The target was an mRNA interferase from Alkalibacterium, or possibly one domain of it: MSIPESGDIILVSLDPTKGHEQGGYRPCLVISQTYYNKRVNMCVVLPITHSKKGYPFEVELPSSLKTDGVILTDSINTIDIKARSFKIIETVPDKLLNKCRNNVSKLLGT

The starting binder was a nanobody (VHH) of 113 residues: DVQLVESGGGLVQPGGSLRLSCAASESISSGWALAWYRQGPGEQRELVAVIIGSDFTDYADSVKGRFTISRDNAKNMVYLLMSNLRPEDTAVYYCNRDPDDPWGQGTQVTVSS

Modelled complex:
Amino acid sequence: MSIPESGDIILVSLDPTKGHEQGGYRPCLVISQTYYNKRVNMCVVLPITHSKKGYPFEVELPSSLKTDGVILTDSINTIDIKARSFKIIETVPDKLLNKCRNNVSKLLGT
Amino acid sequence: DVQLVESGGGLVQPGGSLRLSCAASESISSGWALAWYRQGPGEQRELVAVIIGSDFTDYADSVKGRFTISRDNAKNMVYLLMSNLRPEDTAVYYCNRDPDDPWGQGTQVTVSS
Repeated sequence: MSIPESGDIILVSLDPTKGHEQGGYRPCLVISQTYYNKRVNMCVVLPITHSKKGYPFEVELPSSLKTDGVILTDSINTIDIKARSFKIIETVPDKLLNKCRNNVSKLLGT
Repeated sequence: DVQLVESGGGLVQPGGSLRLSCAASESISSGWALAWYRQGPGEQRELVAVIIGSDFTDYADSVKGRFTISRDNAKNMVYLLMSNLRPEDTAVYYCNRDPDDPWGQGTQVTVSS
């Protein structure tokens, strides 16, 4: 079983209820360190959406990726990768990952 | 924005078949899942089938072996082939890609003897 790594986009259900999936699958960017993900079988992710509102914490995905939309860098989520269905789609360039992590740092005051 | 329009529903006898269609107004990037949901009378909307890219599909347990999701990227279409239909499959069927998108009108499937 592959473990999500830093910079991966994964398709995952945000509904924690197994067998009663009602929210569909959403792409999310993994921002937590790969070491952390492997050790605890969890990852910290930022959701991706097409519902653009023009907020400063929205980061556009480059057209070169399989996934389009904006990354919501102010919507931090923790995913239990043993409890959720997911599929690893692609890995983003380091520059994009770093931009998203920097936005999270600004949000947290660090 | 991509618009998704459902069609192909109707009245069918138990054991029958229908193919639902979901027409997209433009191509949908491969990093997004496409899914069919259904909502029966007085019930919550539930996920029925999902397709990711061209080669990953998954289904609700209640429809496994009877329903098949597929896509035709050249035509911007997603399909749900429903076989061996039962009265409990009666519902309004919706297609969607982004849960934040508004839901369409759906297409009614009624399975009745």

The site combined strand residues of the target, including Leu11, Tyr25 to Pro27, Ile48, Thr49 and Lys87, with loops bearing Glu21 to Gly24, His50 and Lys66 to Asp68. The nanobody's CDR1 lay against Lys66, Asp68 and His50, its CDR2 against Leu11, Tyr25 and Lys87, and its CDR3 against Arg26, Thr49 and His50. Framework residues met the loop around Gln22. Residues are numbered sequentially along each chain, not by an antibody scheme.

Every structure and binding effect described here was predicted by computation, not measured. Each trial swapped nanobody residues in the reference, the best design up to that point, which at first was the starting binder.

## Trial 1: Positions 29, 31 and 97

Serine 29 to isoleucine, glycine 31 to leucine and arginine 97 to leucine together reduced predicted binding sharply. In the reference, Ser29 hydrogen-bonded to the target's Asp68 and Lys66 backbone, Gly31 paired backbone to backbone with Lys66, and Arg97 both packed against and hydrogen-bonded to the target's His50. The variant could not be placed reliably. Hydrocarbon side chains probably suited this polar surface poorly, but no single swap could be blamed.

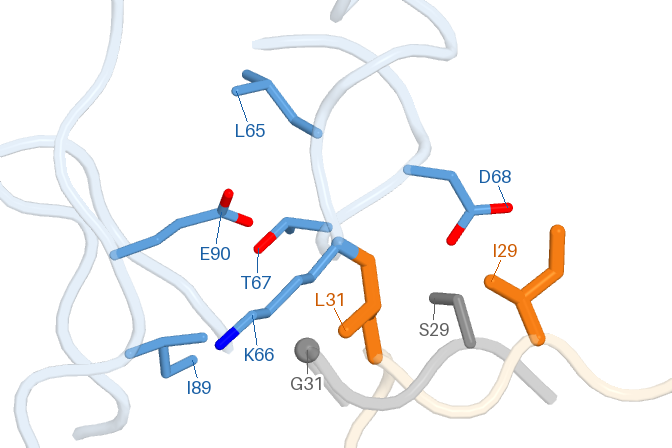
Glycine 31 to leucine and serine 29 to isoleucine near target Lys66, Thr67 and Asp68, with old side chains gray, new ones orange and target residues blue. Each close-up shows one of several predicted models, with close polar atoms joined by dashes; only those that persist from model to model count as bonds in the text.

## Trial 2: Position 29

With serine 29 to valine alone, predicted affinity decreased greatly. No dependable model of the complex emerged. Valine has no hydroxyl to offer the target's Asp68 or Lys66 backbone, which suggested that polar contact mattered at this CDR1 position.

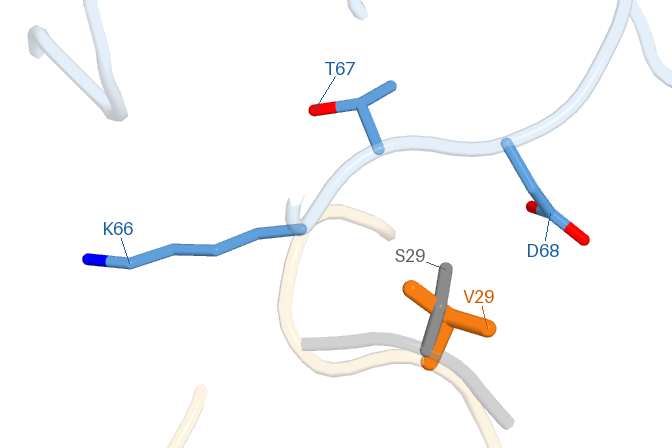
Serine 29 to valine beside target Lys66, Thr67 and Asp68.

## Trial 3: Position 32

Tryptophan 32 to leucine caused a large decrease in predicted affinity. Trp32, in CDR1, had packed against the target's Pro27, Ile48, Thr49 and His50 while hydrogen-bonding to His50 and Asp68. With leucine, the binder's position became uncertain. An indole combines a broad flat face with a hydrogen-bond donor, and the smaller, nonpolar leucine presumably replaced neither.

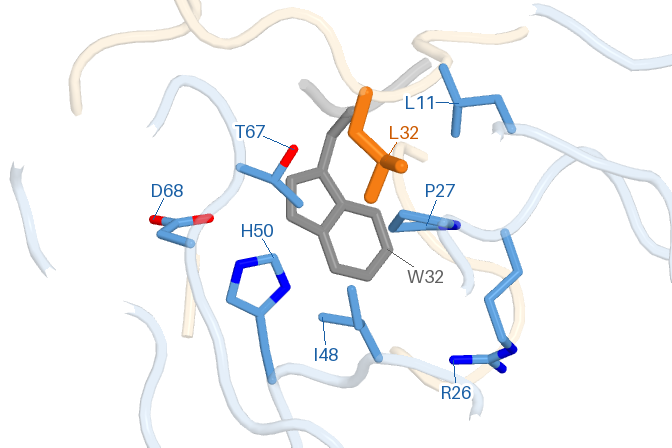
Tryptophan 32 to leucine, overlaid on the reference pose, among target Pro27, Ile48, His50 and Asp68.

## Trial 4: Position 50

Valine 50 to proline left predicted binding essentially unchanged. Proline packed against the target's Tyr25, as valine had. Nearby in CDR2, Phe56 gained packing with Tyr25, and Asp58 gained hydrogen bonds to the target's Tyr25 and Ser85. These additions brought no net benefit, so the reference was kept.

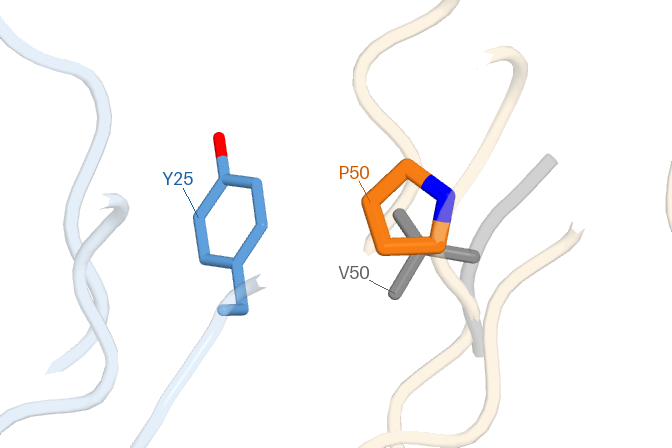
Valine 50 to proline next to target Tyr25.

## Trial 5: Position 56

Predicted binding was reduced by phenylalanine 56 to isoleucine. Both side chains packed against the target's Lys87, so the contacts did not explain the loss. A flat ring may have lain along the lysine more comfortably than a branched hydrocarbon did.

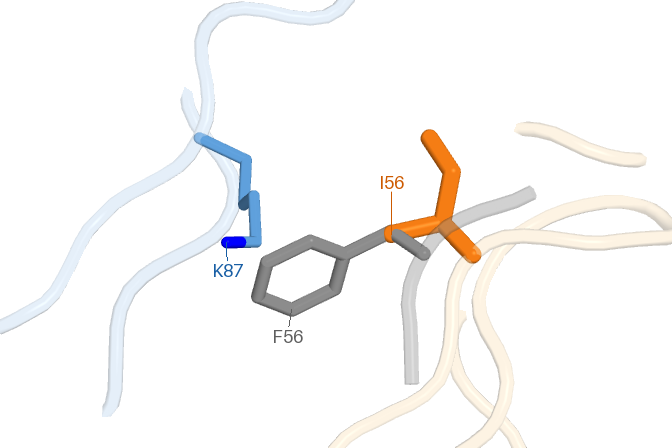
Phenylalanine 56 to isoleucine beside target Lys87.

## Trial 6: Position 31

Glycine 31 to aspartate decreased predicted affinity steeply. Gly31 had brought the CDR1 backbone close enough to bond with that of the target's Lys66, whereas the variant found no convincing placement. Glycine takes little room and allows unusual backbone angles, and either property could have been needed.

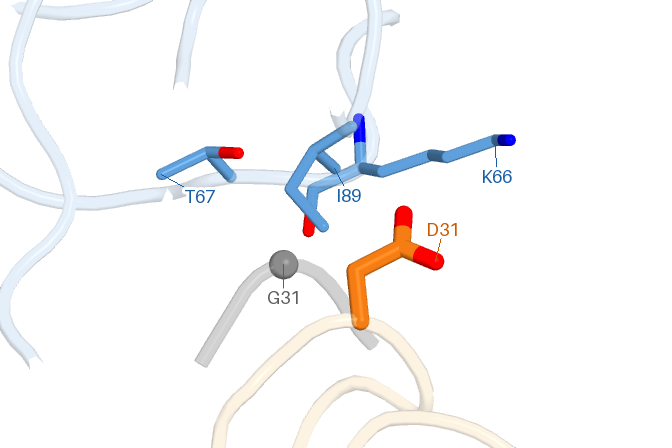
Glycine 31 to aspartate, overlaid on the reference pose, near target Lys66, Thr67 and Ile89.

## Trial 7: Position 31

Glycine 31 to serine greatly reduced predicted binding. Again, no trustworthy complex was obtained. Because serine is small and neutral, aspartate's charge was unlikely to be the whole problem. The backbone pairing with the target's Lys66 appeared to leave little tolerance for any side chain.

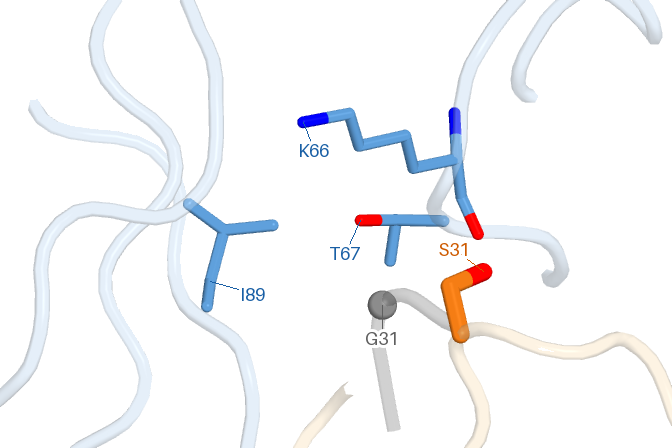
Glycine 31 to serine, overlaid on the reference pose, near target Lys66, Thr67 and Ile89.

## Trial 8: Positions 29, 98 and 99

Combining serine 29 to asparagine, aspartate 98 to glutamate and proline 99 to lysine reduced predicted binding severely. Asp98, in CDR3, had formed a salt bridge with the target's Arg26 and hydrogen bonds to His50, while Pro99 only grazed Gly23, Tyr25 and Arg26. The variant's binding mode was unresolved. A longer acid might have misaligned this network, lysine might have repelled Arg26, or asparagine might have disturbed Ser29's bonds; the trial could not separate these possibilities.

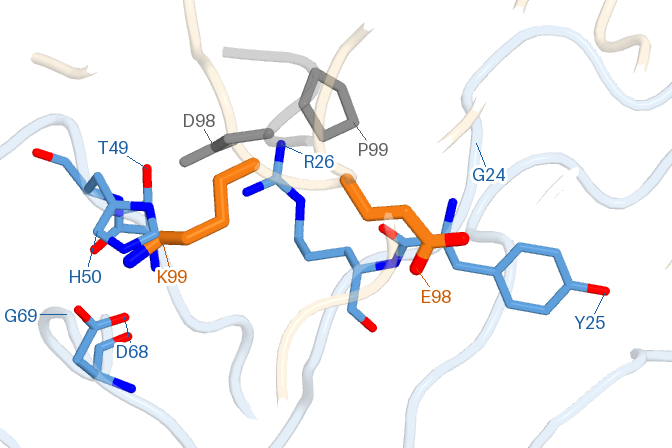
Aspartate 98 to glutamate and proline 99 to lysine, overlaid on the reference pose, near target Tyr25, Arg26, Thr49 and His50.

## Trial 9: Position 29

After serine 29 to histidine, predicted affinity stayed about level. Histidine kept a hydrogen bond to the target's Asp68 and lost the one to the Lys66 backbone, but packed against both residues. The new packing plausibly offset the lost bond. Serine remained in the reference.

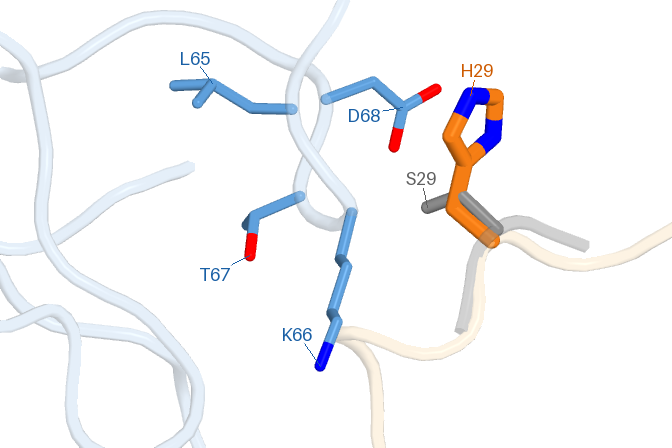
Serine 29 to histidine beside target Lys66, Thr67 and Asp68.

## Trial 10: Position 52

Isoleucine 52 to valine made no appreciable difference to predicted binding. The shorter CDR2 side chain still packed against the target's Leu11 and Lys87, so isoleucine's extra carbon seemed dispensable. The swap was not carried forward.

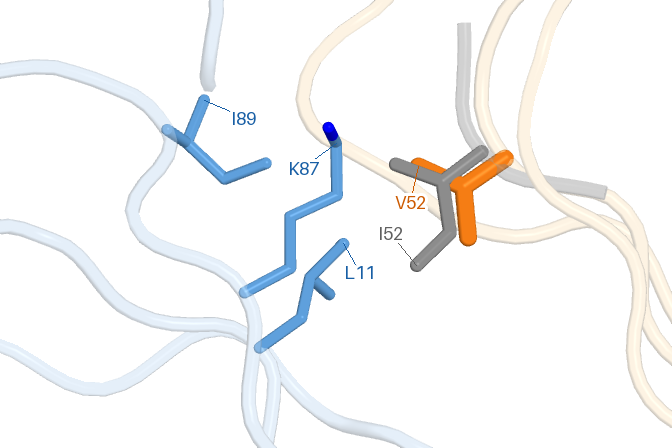
Isoleucine 52 to valine near target Leu11, Lys87 and Ile89.

## Trial 11: Position 29

Serine 29 to tryptophan brought a steep decrease in predicted affinity. The model no longer settled on a clear pose. Tryptophan can donate a hydrogen bond, as serine and histidine did to the target's Asp68, but its double ring was probably too bulky to do so here.

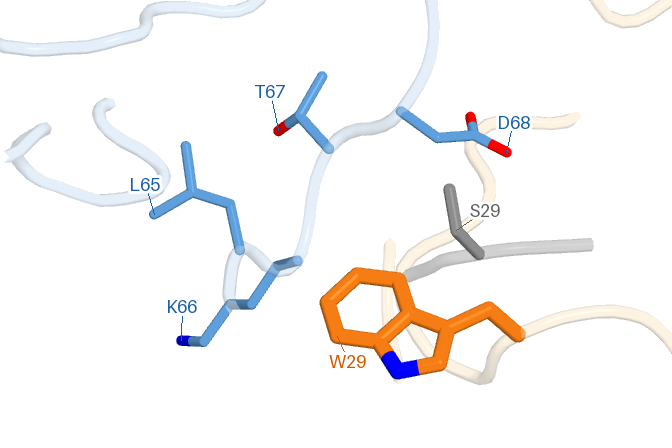
Serine 29 to tryptophan, overlaid on the reference pose, near target Lys66, Thr67 and Asp68.

## Trial 12: Positions 29, 30 and 56

Predicted binding was heavily reduced by serine 29 to glycine, serine 30 to proline and phenylalanine 56 to isoleucine. The resulting complex was too uncertain to interpret. Glycine removed the hydroxyl that had bonded to the target's Lys66 and Asp68, and proline may have distorted CDR1, where Ser30 had only brushed Lys66. The isoleucine facing the target's Lys87 had already been unfavorable alone, though less so than this combination.

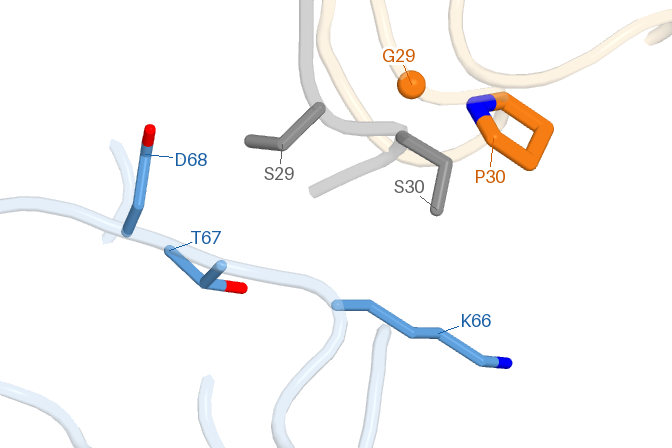
Serine 29 to glycine and serine 30 to proline, overlaid on the reference pose, near target Lys66, Thr67 and Asp68.

## Trial 13: Position 101

Aspartate 101 to glutamate increased predicted affinity. Asp101, in CDR3, had made no lasting contact with the target, whereas glutamate packed against its His50. The extra methylene apparently supplied the necessary reach while preserving the charge. This variant became the reference.

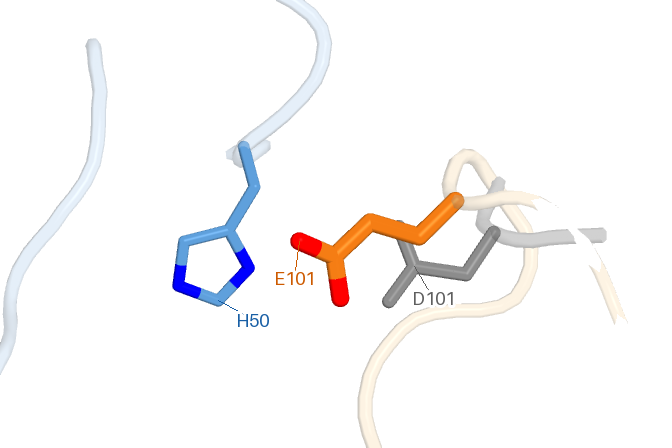
Aspartate 101 to glutamate beside target His50.

## Trial 14: Position 97

With arginine 97 to tyrosine, predicted binding was greatly reduced. Tyrosine still packed against the target's His50 but lacked arginine's hydrogen bond to it. The neighboring Asp98 also lost its bond to the His50 side chain and gained one to the target's Thr49. Packing alone seemed insufficient, and arginine may have helped organize the polar network around the histidine.

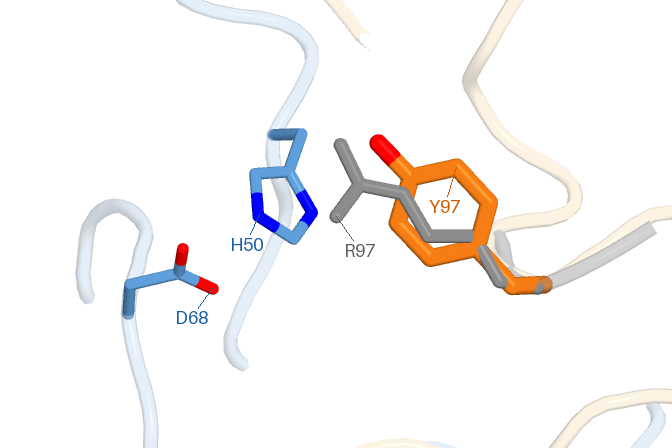
Arginine 97 to tyrosine near target His50 and Asp68.

## Trial 15: Positions 54, 56 and 99

Serine 54 to aspartate, phenylalanine 56 to serine and proline 99 to threonine jointly improved predicted binding. Thr99 hydrogen-bonded to the target's Arg26, which proline had scarcely reached, and the binder's Asp58 gained a hydrogen bond to the target's Tyr25. Position 54 had no persistent contact before or after. Phe56 was by now only skimming the target's Lys87, as was its replacement, so losing the ring may have cost little. The new bonds offered a plausible explanation, but no swap could be credited individually. All three entered the reference.

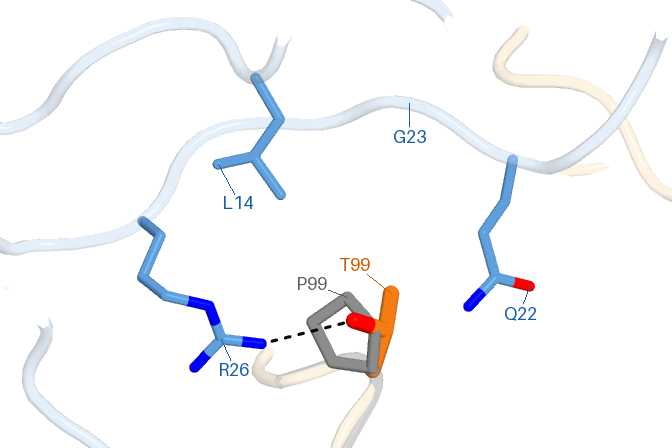
Proline 99 to threonine near target Leu14, Gln22, Gly23 and Arg26.

## Trial 16: Position 30

Predicted binding was virtually unchanged by serine 30 to threonine. Either residue made only glancing contact with the target's Lys66, so the added methyl group probably had little to act on. Serine was retained.

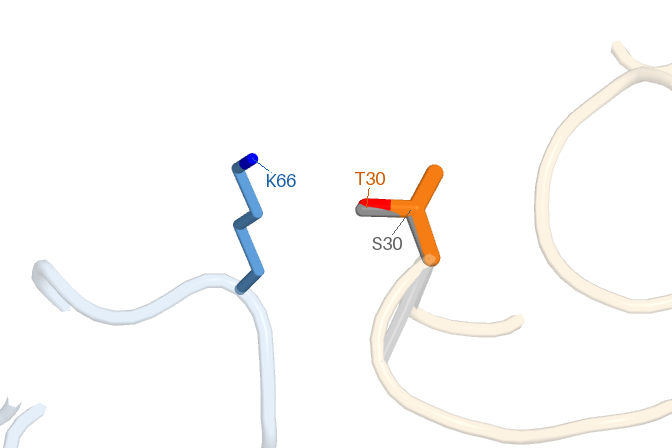
Serine 30 to threonine beside target Lys66.

## Trial 17: Position 50

Predicted affinity increased with valine 50 to alanine. Alanine still packed against the target's Tyr25, and the differences appeared around it. The binder's Asp58 gained packing with Tyr25, and Ser56 hydrogen-bonded to the target's Lys87. Framework Leu47 gave up packing against the target's Gly23 and gained a backbone-to-backbone bond with Gln22. A side chain smaller than valine or proline may have let the surfaces settle closer together. The swap joined the reference.

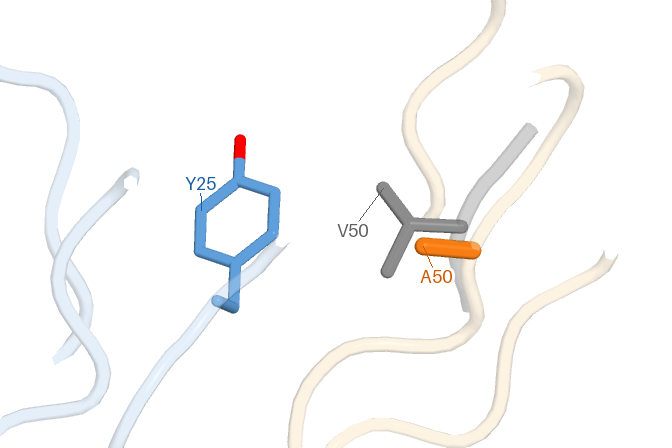
Valine 50 to alanine next to target Tyr25.

## Trial 18: Positions 31, 56 and 100

Glycine 31 to glutamine, serine 56 to tyrosine and aspartate 100 to glutamine together decreased predicted affinity sharply. No credible pose was found. The swaps put at risk Gly31's backbone pairing with the target's Lys66, Ser56's bond to Lys87, and Asp100's salt bridge to Arg26 and hydrogen bond to Thr49. Earlier results made the loss of glycine a likely contributor, although removing the charge could also have mattered.

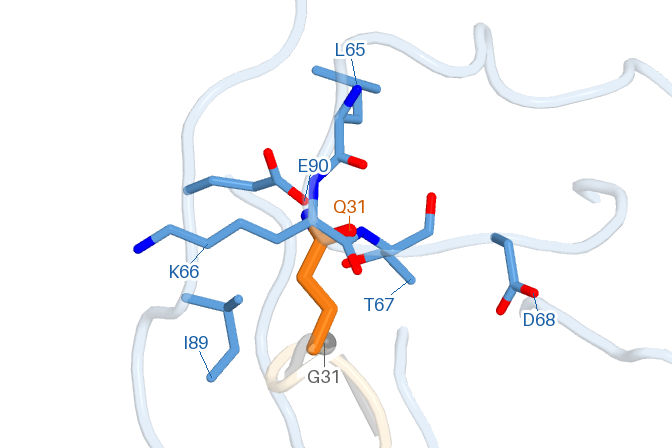
Glycine 31 to glutamine, overlaid on the reference pose, near target Lys66, Thr67, Asp68 and Ile89.

## The final design

The best design was the reference established in trial 17: DVQLVESGGGLVQPGGSLRLSCAASESISSGWALAWYRQGPGEQRELVAAIIGDDSTDYADSVKGRFTISRDNAKNMVYLLMSNLRPEDTAVYYCNRDTDEPWGQGTQVTVSS

It carried valine 50 to alanine, serine 54 to aspartate, phenylalanine 56 to serine, proline 99 to threonine and aspartate 101 to glutamate. Its interface was modelled with confidence, and its predicted binding was greatly improved over the start.

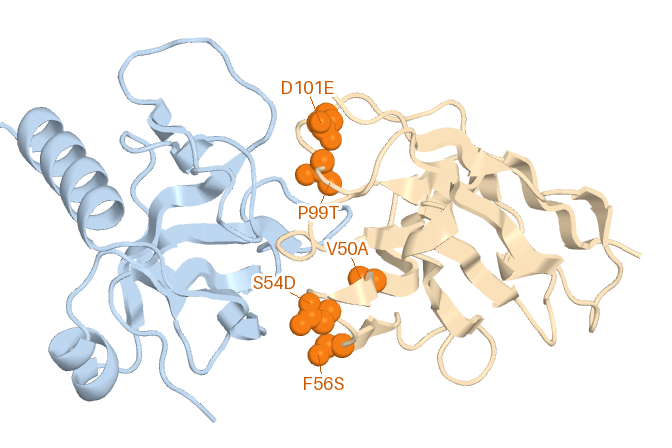
The whole final complex, with the target pale blue, the binder pale orange and side chains that differ from the start shown as orange spheres.

## What the target favored

The predictions favored keeping CDR1 intact: Trp32 against the target's Pro27, Ile48, His50 and Asp68, Gly31 against its Lys66 backbone, and serine or histidine at 29 to bond with Asp68. Leucine at 32, even a small side chain at 31, and valine or tryptophan at 29 were changes to avoid.

In CDR3, they favored a polar, largely acidic loop. Arg97 bonded to the target's His50, a role tyrosine could not fill, and glutamate at 101 reached that histidine where aspartate did not. Asp98, Thr99 and Asp100 engaged the target's Arg26, although none was tested alone.

In CDR2, the predictions favored small alanine at 50 against the target's Tyr25, supported by Asp58, and accepted isoleucine or valine at 52 against Leu11 and Lys87. At 56, the best design offered Lys87 a serine hydroxyl, whereas isoleucine was unfavorable. Overall, predicted gains came from adjusting CDR2 and CDR3 while preserving the close fit of CDR1.